# A two-helix minibinder on a Pseudomonas ParB/Sulfiredoxin protein

We start with a 71-residue minibinder that lays its second helix across the target and adds a few contacts from its first. The target is a ParB/Sulfiredoxin domain-containing protein from Pseudomonas, or possibly one domain of it. Every structure and outcome here is predicted, and nothing is measured.

Target sequence: MEHGYQIALRPICEVLQSEQVDPVNVTMLRESIIRAGHWLEPIIVERSQGIVMDGNHRFNAALQLGLKRVPCIQLDYTDPRVCVRHWQTGQAFEVARIFTTIARGEIFPYKTTRHAFDPALPVVAIPLEHLYA

Starting binder: MTALERLEAKTERNFREMLRKIERGAGQIPEQNADLSPRAVQKIIAGYAEYRAVMFLMDLYDDVREYRASQ

This is the structural model for those sequences.
Amino acid sequence: MEHGYQIALRPICEVLQSEQVDPVNVTMLRESIIRAGHWLEPIIVERSQGIVMDGNHRFNAALQLGLKRVPCIQLDYTDPRVCVRHWQTGQAFEVARIFTTIARGEIFPYKTTRHAFDPALPVVAIPLEHLYA
Amino acid sequence: MTALERLEAKTERNFREMLRKIERGAGQIPEQNADLSPRAVQKIIAGYAEYRAVMFLMDLYDDVREYRASQ
């Protein structure tokens, strides 16, 4: 694979939501996933704690579907393939703030961070039936 | 540049990004599923295209609400 990313099926209970989501958007996304019958894009998580880097709406859709595992890419924030910036300003976002916020049991407001990945993230095509167990 | 012009420009960028992702997925899905029938592969690709369209609409809905709030 040219992208160099590794896909792992991670127990959903090990994944931590990092930002608020829009419930209408979660519903639309969940229905699209159901119609596709497959999980199509991995959730990107911080390796050690499972903090979502990209995919908070997909994470919520997976919870509503009752999935037991989700396809993930696991990265450390030191990985040169990921960077995080403030959503609105594009300025570098302090990674320590992510860990301290989640450690307090809090999550960020919707559209606080923007994670960018290079090379581009892969598509997966994992049947949903494989994710219930 | 006006707020409306910024919204239009962002929407155009997001739409082009959606198309690029669908094209990339249309290439990747057959390679990952070479042992499936062509019909089964095409169904997955169609599902991916719909999925990306939903993602685009989610972004557009958010952006329109932000635009209205700024007026």

In the middle of helix 2, binder Y48 and Y51 lie against target L40 and E41. Farther along, the helix meets a polar patch around target D22, N25 and K111. Helix 1 reaches the target loop containing V123. Each variant is built on the best design so far, the reference, and compared with it.

## I44→K

Binder I44, in helix 2, rests against target H38, and we begin by making it a lysine. The variant comes out far behind in the prediction. It has no reliable placement, so we can only guess that a charge is a poor substitute for this nonpolar contact.

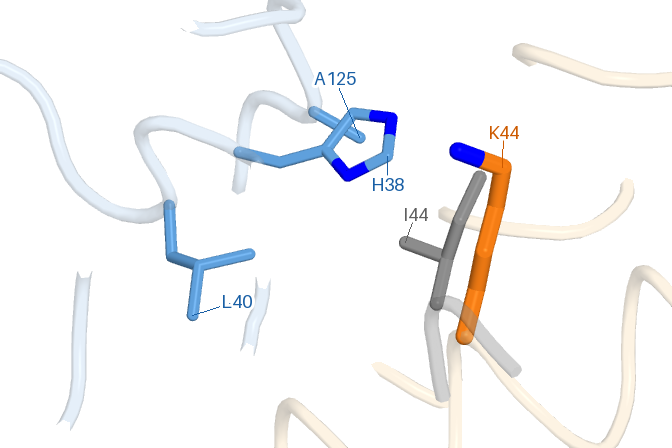
I44→K near target H38, L40 and A125, with the old side chain gray, the new one orange and target residues blue. Each close-up shows one of several predicted models, with close polar atoms joined by dashes; the discussion ignores those that don't recur across predictions.

## R68→L

Near the end of helix 2, R68 makes no lasting contact with the target. With leucine there, the modelled interface improves, and this becomes the reference. Leucine makes no lasting contact either, so the contacts leave the gain unexplained.

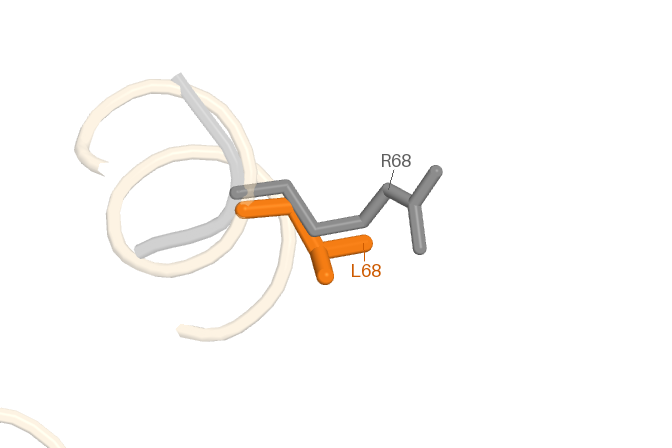
R68→L, with no target residue close enough to draw.

## E50→R/Y51→D

Binder E50 forms a salt bridge with target R35, while Y51 nestles among target L29, I33, L40 and E41, hydrogen-bonding to the last. Change both, and the modelled interface deteriorates sharply. R50 now faces a like charge, and D51 hydrogen-bonds to target S32 without the ring's packing. Either change could be costly.

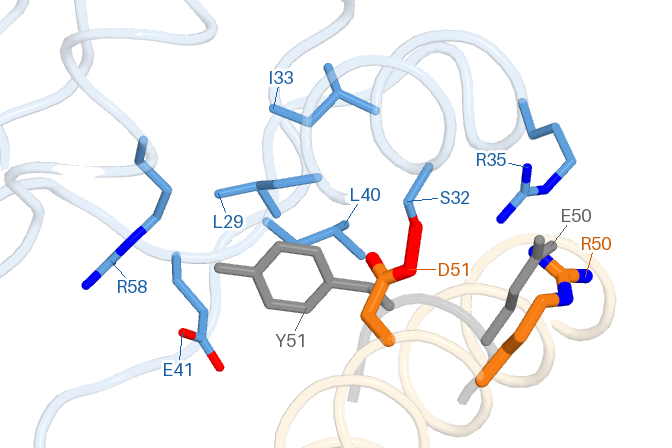
E50→R/Y51→D among target L29, S32, I33, R35, L40 and E41.

## Y51→L/Y61→R

Now that same tyrosine becomes leucine, and binder Y61, which only grazes target D22, V24 and N25, becomes arginine. The prediction is about level, so the reference stays. L51 keeps contact with target L40 and E41, while R61 bridges to target D22, touches V24 and hydrogen-bonds to N25. A gain at one site may offset a loss at the other.

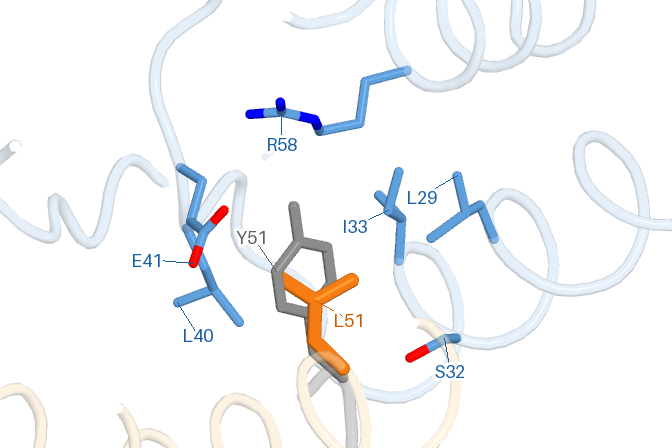
Y51→L beside target L29, I33, L40 and E41.

## L57→E/Y61→R

Arginine again replaces the loosely engaged Y61, this time alongside a change at binder L57, which has no regular partner. This pair comes out ahead in the prediction, and both changes are kept. E57 lies against target M28, and R61 again engages target D22, V24 and N25. Arginine plausibly suits that acidic, polar patch, though we cannot divide the credit.

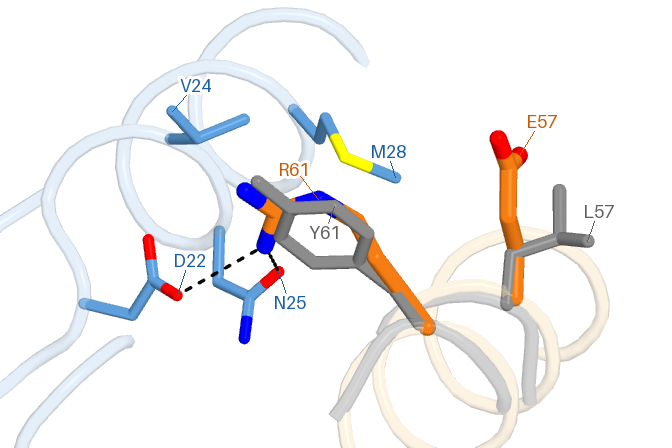
L57→E/Y61→R facing target D22, V24, N25 and M28.

## Q28→F

Over in helix 1, Q28 hydrogen-bonds to the backbone of target V123. Phenylalanine puts the design far behind in the prediction. The ring meets target I7, and binder Q32 loses its own bond to target V123. Exposed backbone probably needs a polar partner, which phenylalanine cannot be.

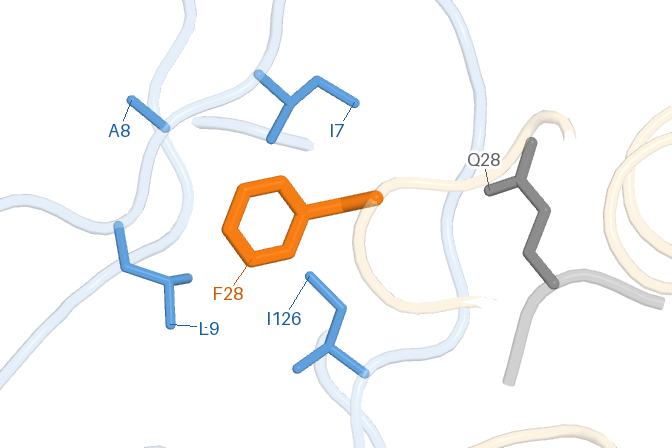
Q28→F near target I7, A8, L9 and I126, with the old binder overlaid on the new pose.

## Q28→G/Y48→W

Here that backbone-binding glutamine becomes glycine. Binder Y48, which touches target L40 and V123 and hydrogen-bonds to E41, becomes tryptophan. The modelled interface deteriorates greatly. W48 keeps those neighbours without the hydrogen bond, G28 holds nothing, and the binder shifts. Lost bonds, added bulk or a looser helix could each contribute.

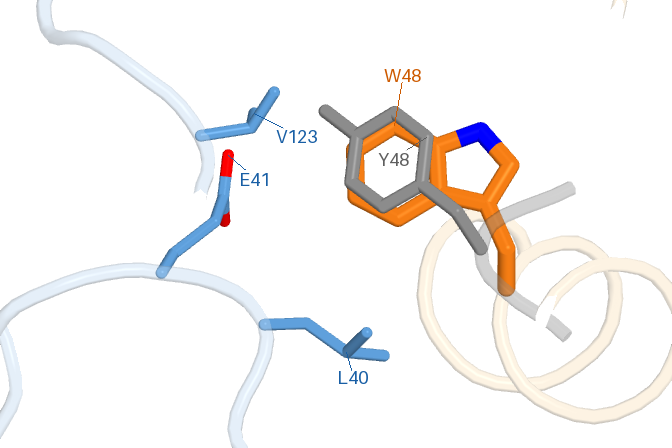
Y48→W against target L40, E41 and V123.

## Y51→K/R61→Y

Lysine takes the place of Y51 beside target L29 and I33, and R61, the partner of target D22, reverts to tyrosine. In the prediction this falls far behind, with no dependable pose. We might suspect both the charge in a largely nonpolar site and the missing salt bridge.

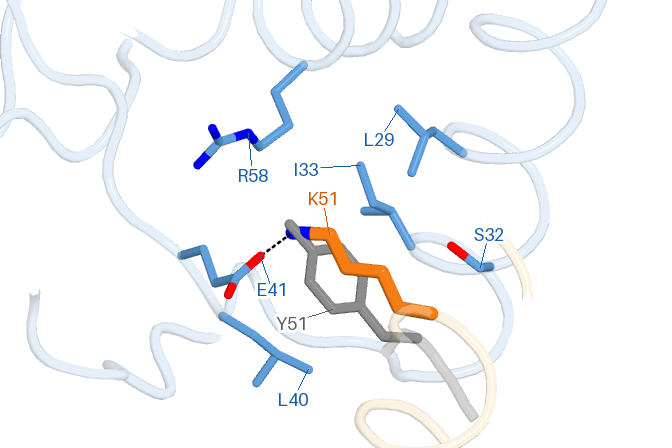
Y51→K amid target L29, I33, L40, E41 and R58.

## Y48→G

What happens if Y48 alone gives up its ring, which lies over target L40, E41 and V123? The modelled interface deteriorates badly. Glycine only brushes target A36 and L40, and binder V54 and R61 also lose packing. The tyrosine seems to help seat the helix, although glycine may also weaken the helix itself.

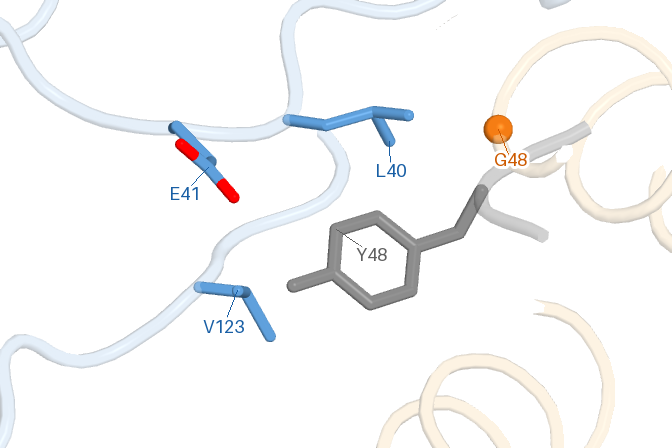
Y48→G with target L40, E41 and V123.

## G47→R/R61→Y

Binder G47, just within reach of target A36 and L40, becomes arginine, while R61 at the target's D22 patch returns to tyrosine. The variant trails far behind in the prediction and cannot be placed with confidence. Arginine may not fit at position 47, but the reversion clouds that reading.

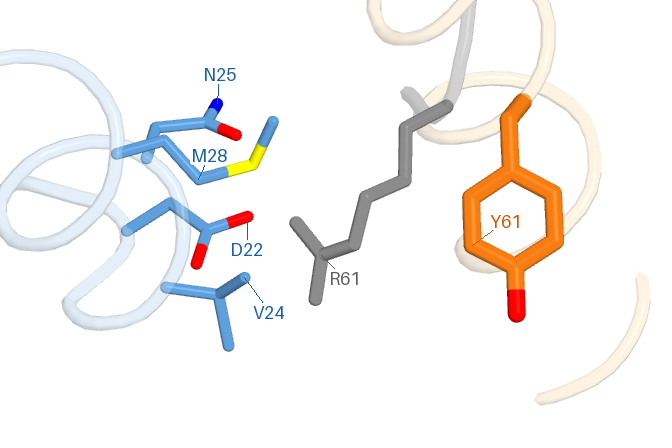
R61→Y near target D22, V24, N25 and M28.

## M58→Q/R61→K

Binder M58 leans on target N25 and M28, next to R61 and its contacts with target D22, V24 and N25. With glutamine and lysine, the design comes out behind in the prediction. Q58 bonds to the backbone of target N25, but K61 finds no stable partner. Positive charge alone may be insufficient at 61, though losing methionine could matter too.

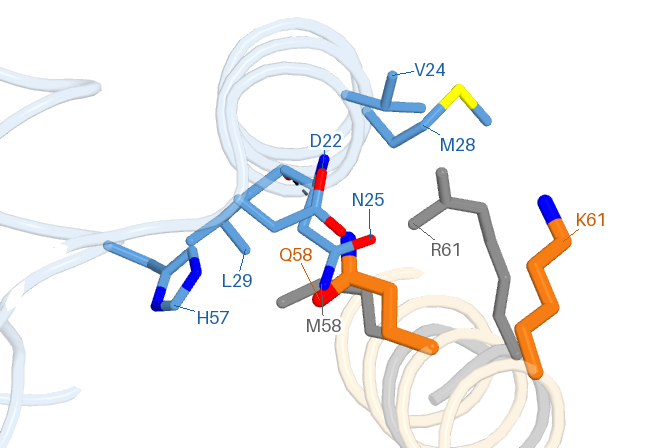
M58→Q/R61→K alongside target D22, V24, N25 and M28.

## Q32→T/Y51→N

In the reference, Q32 bonds to the backbone of target V123 and A125, and Y51 fills the site by target L29 and I33. When both shrink, the modelled interface deteriorates. T32 loses contact, while N51 bonds to target S32 and touches L40. The shorter side chains probably cannot span the same gaps.

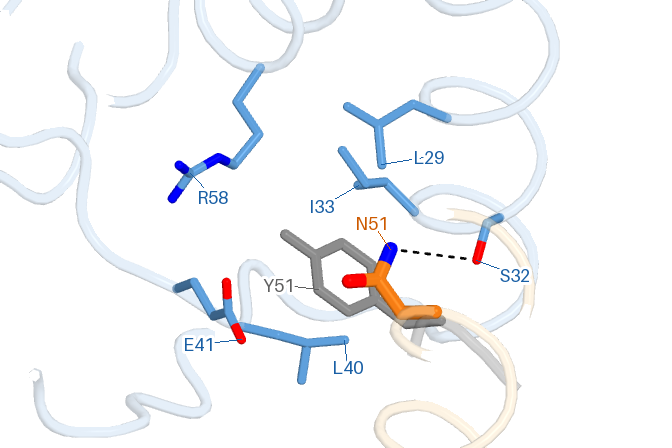
Y51→N near target L29, S32, I33, L40 and E41.

## Q32→Y/Y51→K

The same backbone-binding glutamine and well-packed tyrosine now become tyrosine and lysine, respectively. This time the prediction places the variant far behind. Y32 merely skims target P122 and V123. K51 touches target L29 and bridges to E41, but sits near the target's positive R58. That bridge apparently cannot repay the combined losses.

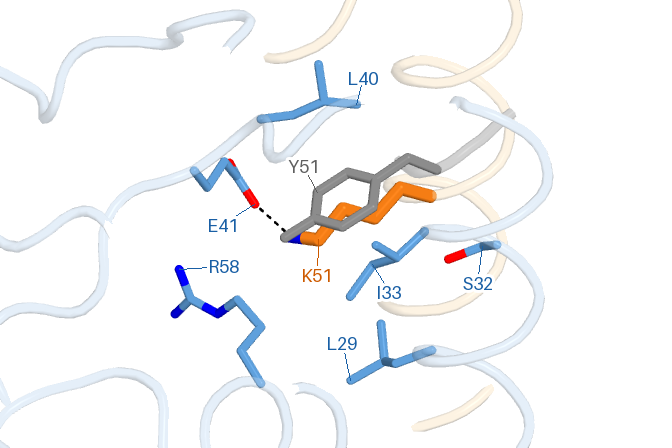
Y51→K with target L29, I33, L40, E41 and R58.

## N33→L

In the binder's connecting loop, N33 hardly reaches target A125. Leucine leaves the prediction essentially unchanged and is not kept. It does settle against target A125, and binder Q28 and Q32 gain some packing, so extra contact at this edge seems to count for little.

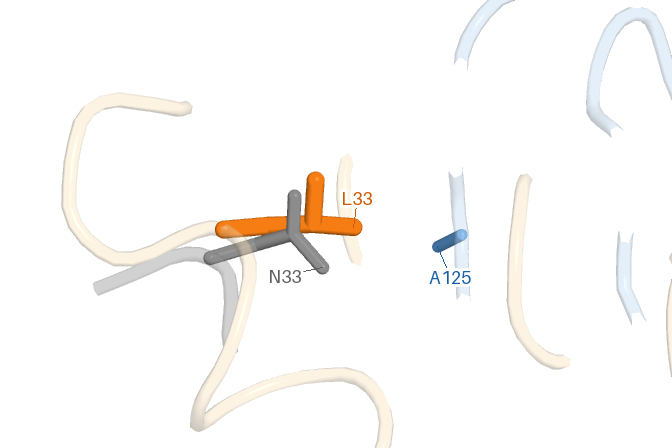
N33→L beside target A125.

## E31→R/M55→K

E31 in helix 1 has no consistent partner, and M55 in helix 2 now only brushes target L29 and E41. Make both positive, and the modelled interface improves, giving us a new reference. R31 forms a salt bridge with target E2. K55 lies along target L29 and bridges to E41, though close to target R58. Better charge matching may help, but neither change is tested alone.

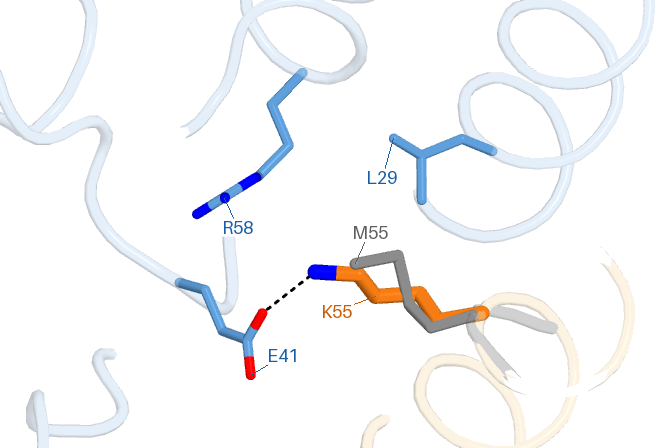
M55→K among target L29, E41 and R58.

## G25→V/D62→V

Binder G25 grazes target V123. Binder D62 sits near the target's like-charged D22, but bonds to its N25 and Y110 and bridges to its K111. Two valines leave the design behind in the prediction. V25 meets target V123, V62 meets target D22 and Y110, and binder Q28 loses its backbone bond. Nonpolar contact seems a poor trade for these polar links.

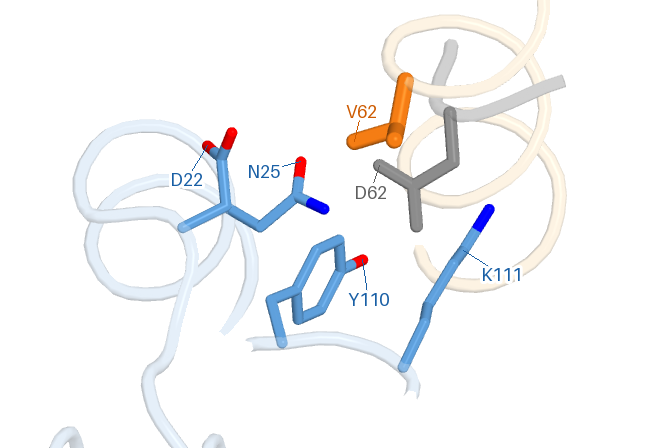
D62→V facing target D22, N25, Y110 and K111.

## K55→E

Now we reverse the charge of K55, which touches target L29 and pairs with E41. The modelled interface fares about the same, and lysine stays. E55 still lies on target L29, despite the like charge of E41, while binder Y48 loses its hold on that glutamate. So the lysine's salt bridge looks dispensable, which hints, without proving it, that R31 contributes to the earlier gain.

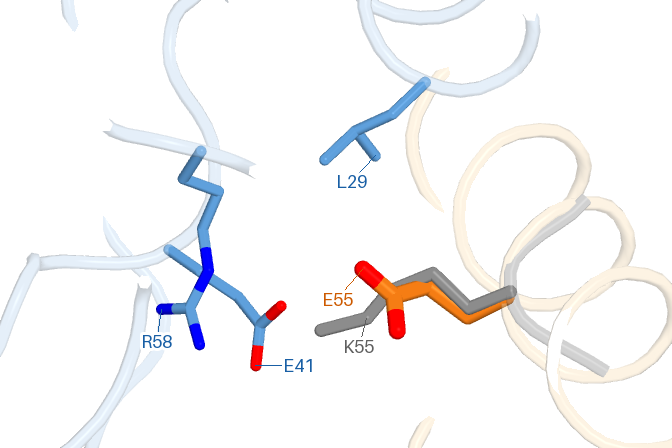
K55→E beside target L29, E41 and R58.

## R31→Y/V54→K

Binder R31 pairs with target E2, and V54 sits against target M28 and S32. With tyrosine and lysine in their places, the modelled interface deteriorates. Y31 has no lasting partner. K54 keeps valine's neighbours, but binder E50 loses a hydrogen bond to target S32. The missing salt bridge, the long charged side chain or both may be responsible.

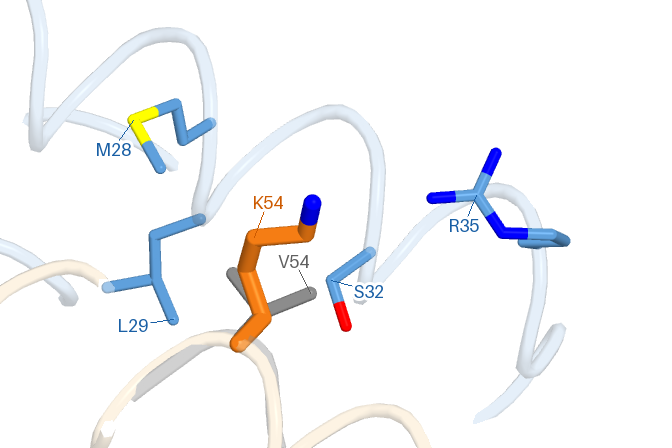
V54→K near target M28, L29, S32 and R35.

## What this target wants from a binder

The best design carries E31→R/M55→K/L57→E/Y61→R/R68→L. It comes out far ahead of the start in the prediction, with a confidently modelled interface.

Final binder: MTALERLEAKTERNFREMLRKIERGAGQIPRQNADLSPRAVQKIIAGYAEYRAVKFEMDLRDDVREYLASQ

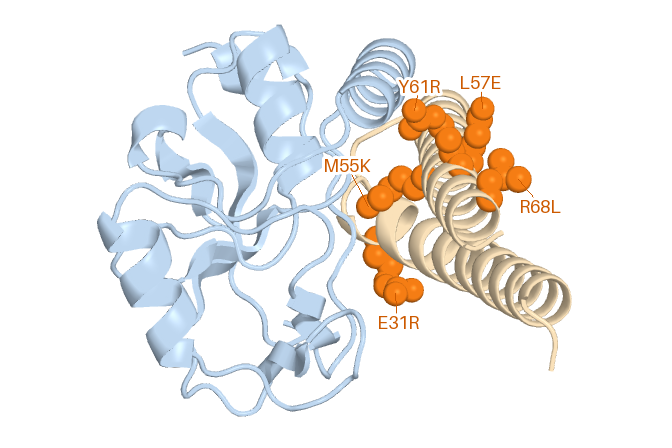
The final complex, with the target pale blue, the binder pale orange and side chains that differ from the start as orange spheres.

The predictions favor a nonpolar and aromatic centre on helix 2, with I44 against target H38, and Y48 and Y51 over the target surface around L40 and E41. Leucine may be tolerable at 51. Variants with charged or small polar residues there all fall behind, though each carries a second change.

Around that centre, they favor polar partners: glutamines at 28 and 32 for the backbone of target V123, arginines at 31 and 61 for target E2 and D22, and aspartate at 62 for target N25, Y110 and K111. Most of that evidence comes from paired changes. Position 55 accepts either charge, and leucine is preferred to arginine at 68 for reasons the contacts do not show.

They most clearly discourage lysine at 44, glycine at 48 and phenylalanine at 28. More broadly, they warn against gaining a new contact at the price of the central packing or the hydrogen bonds to the target's backbone.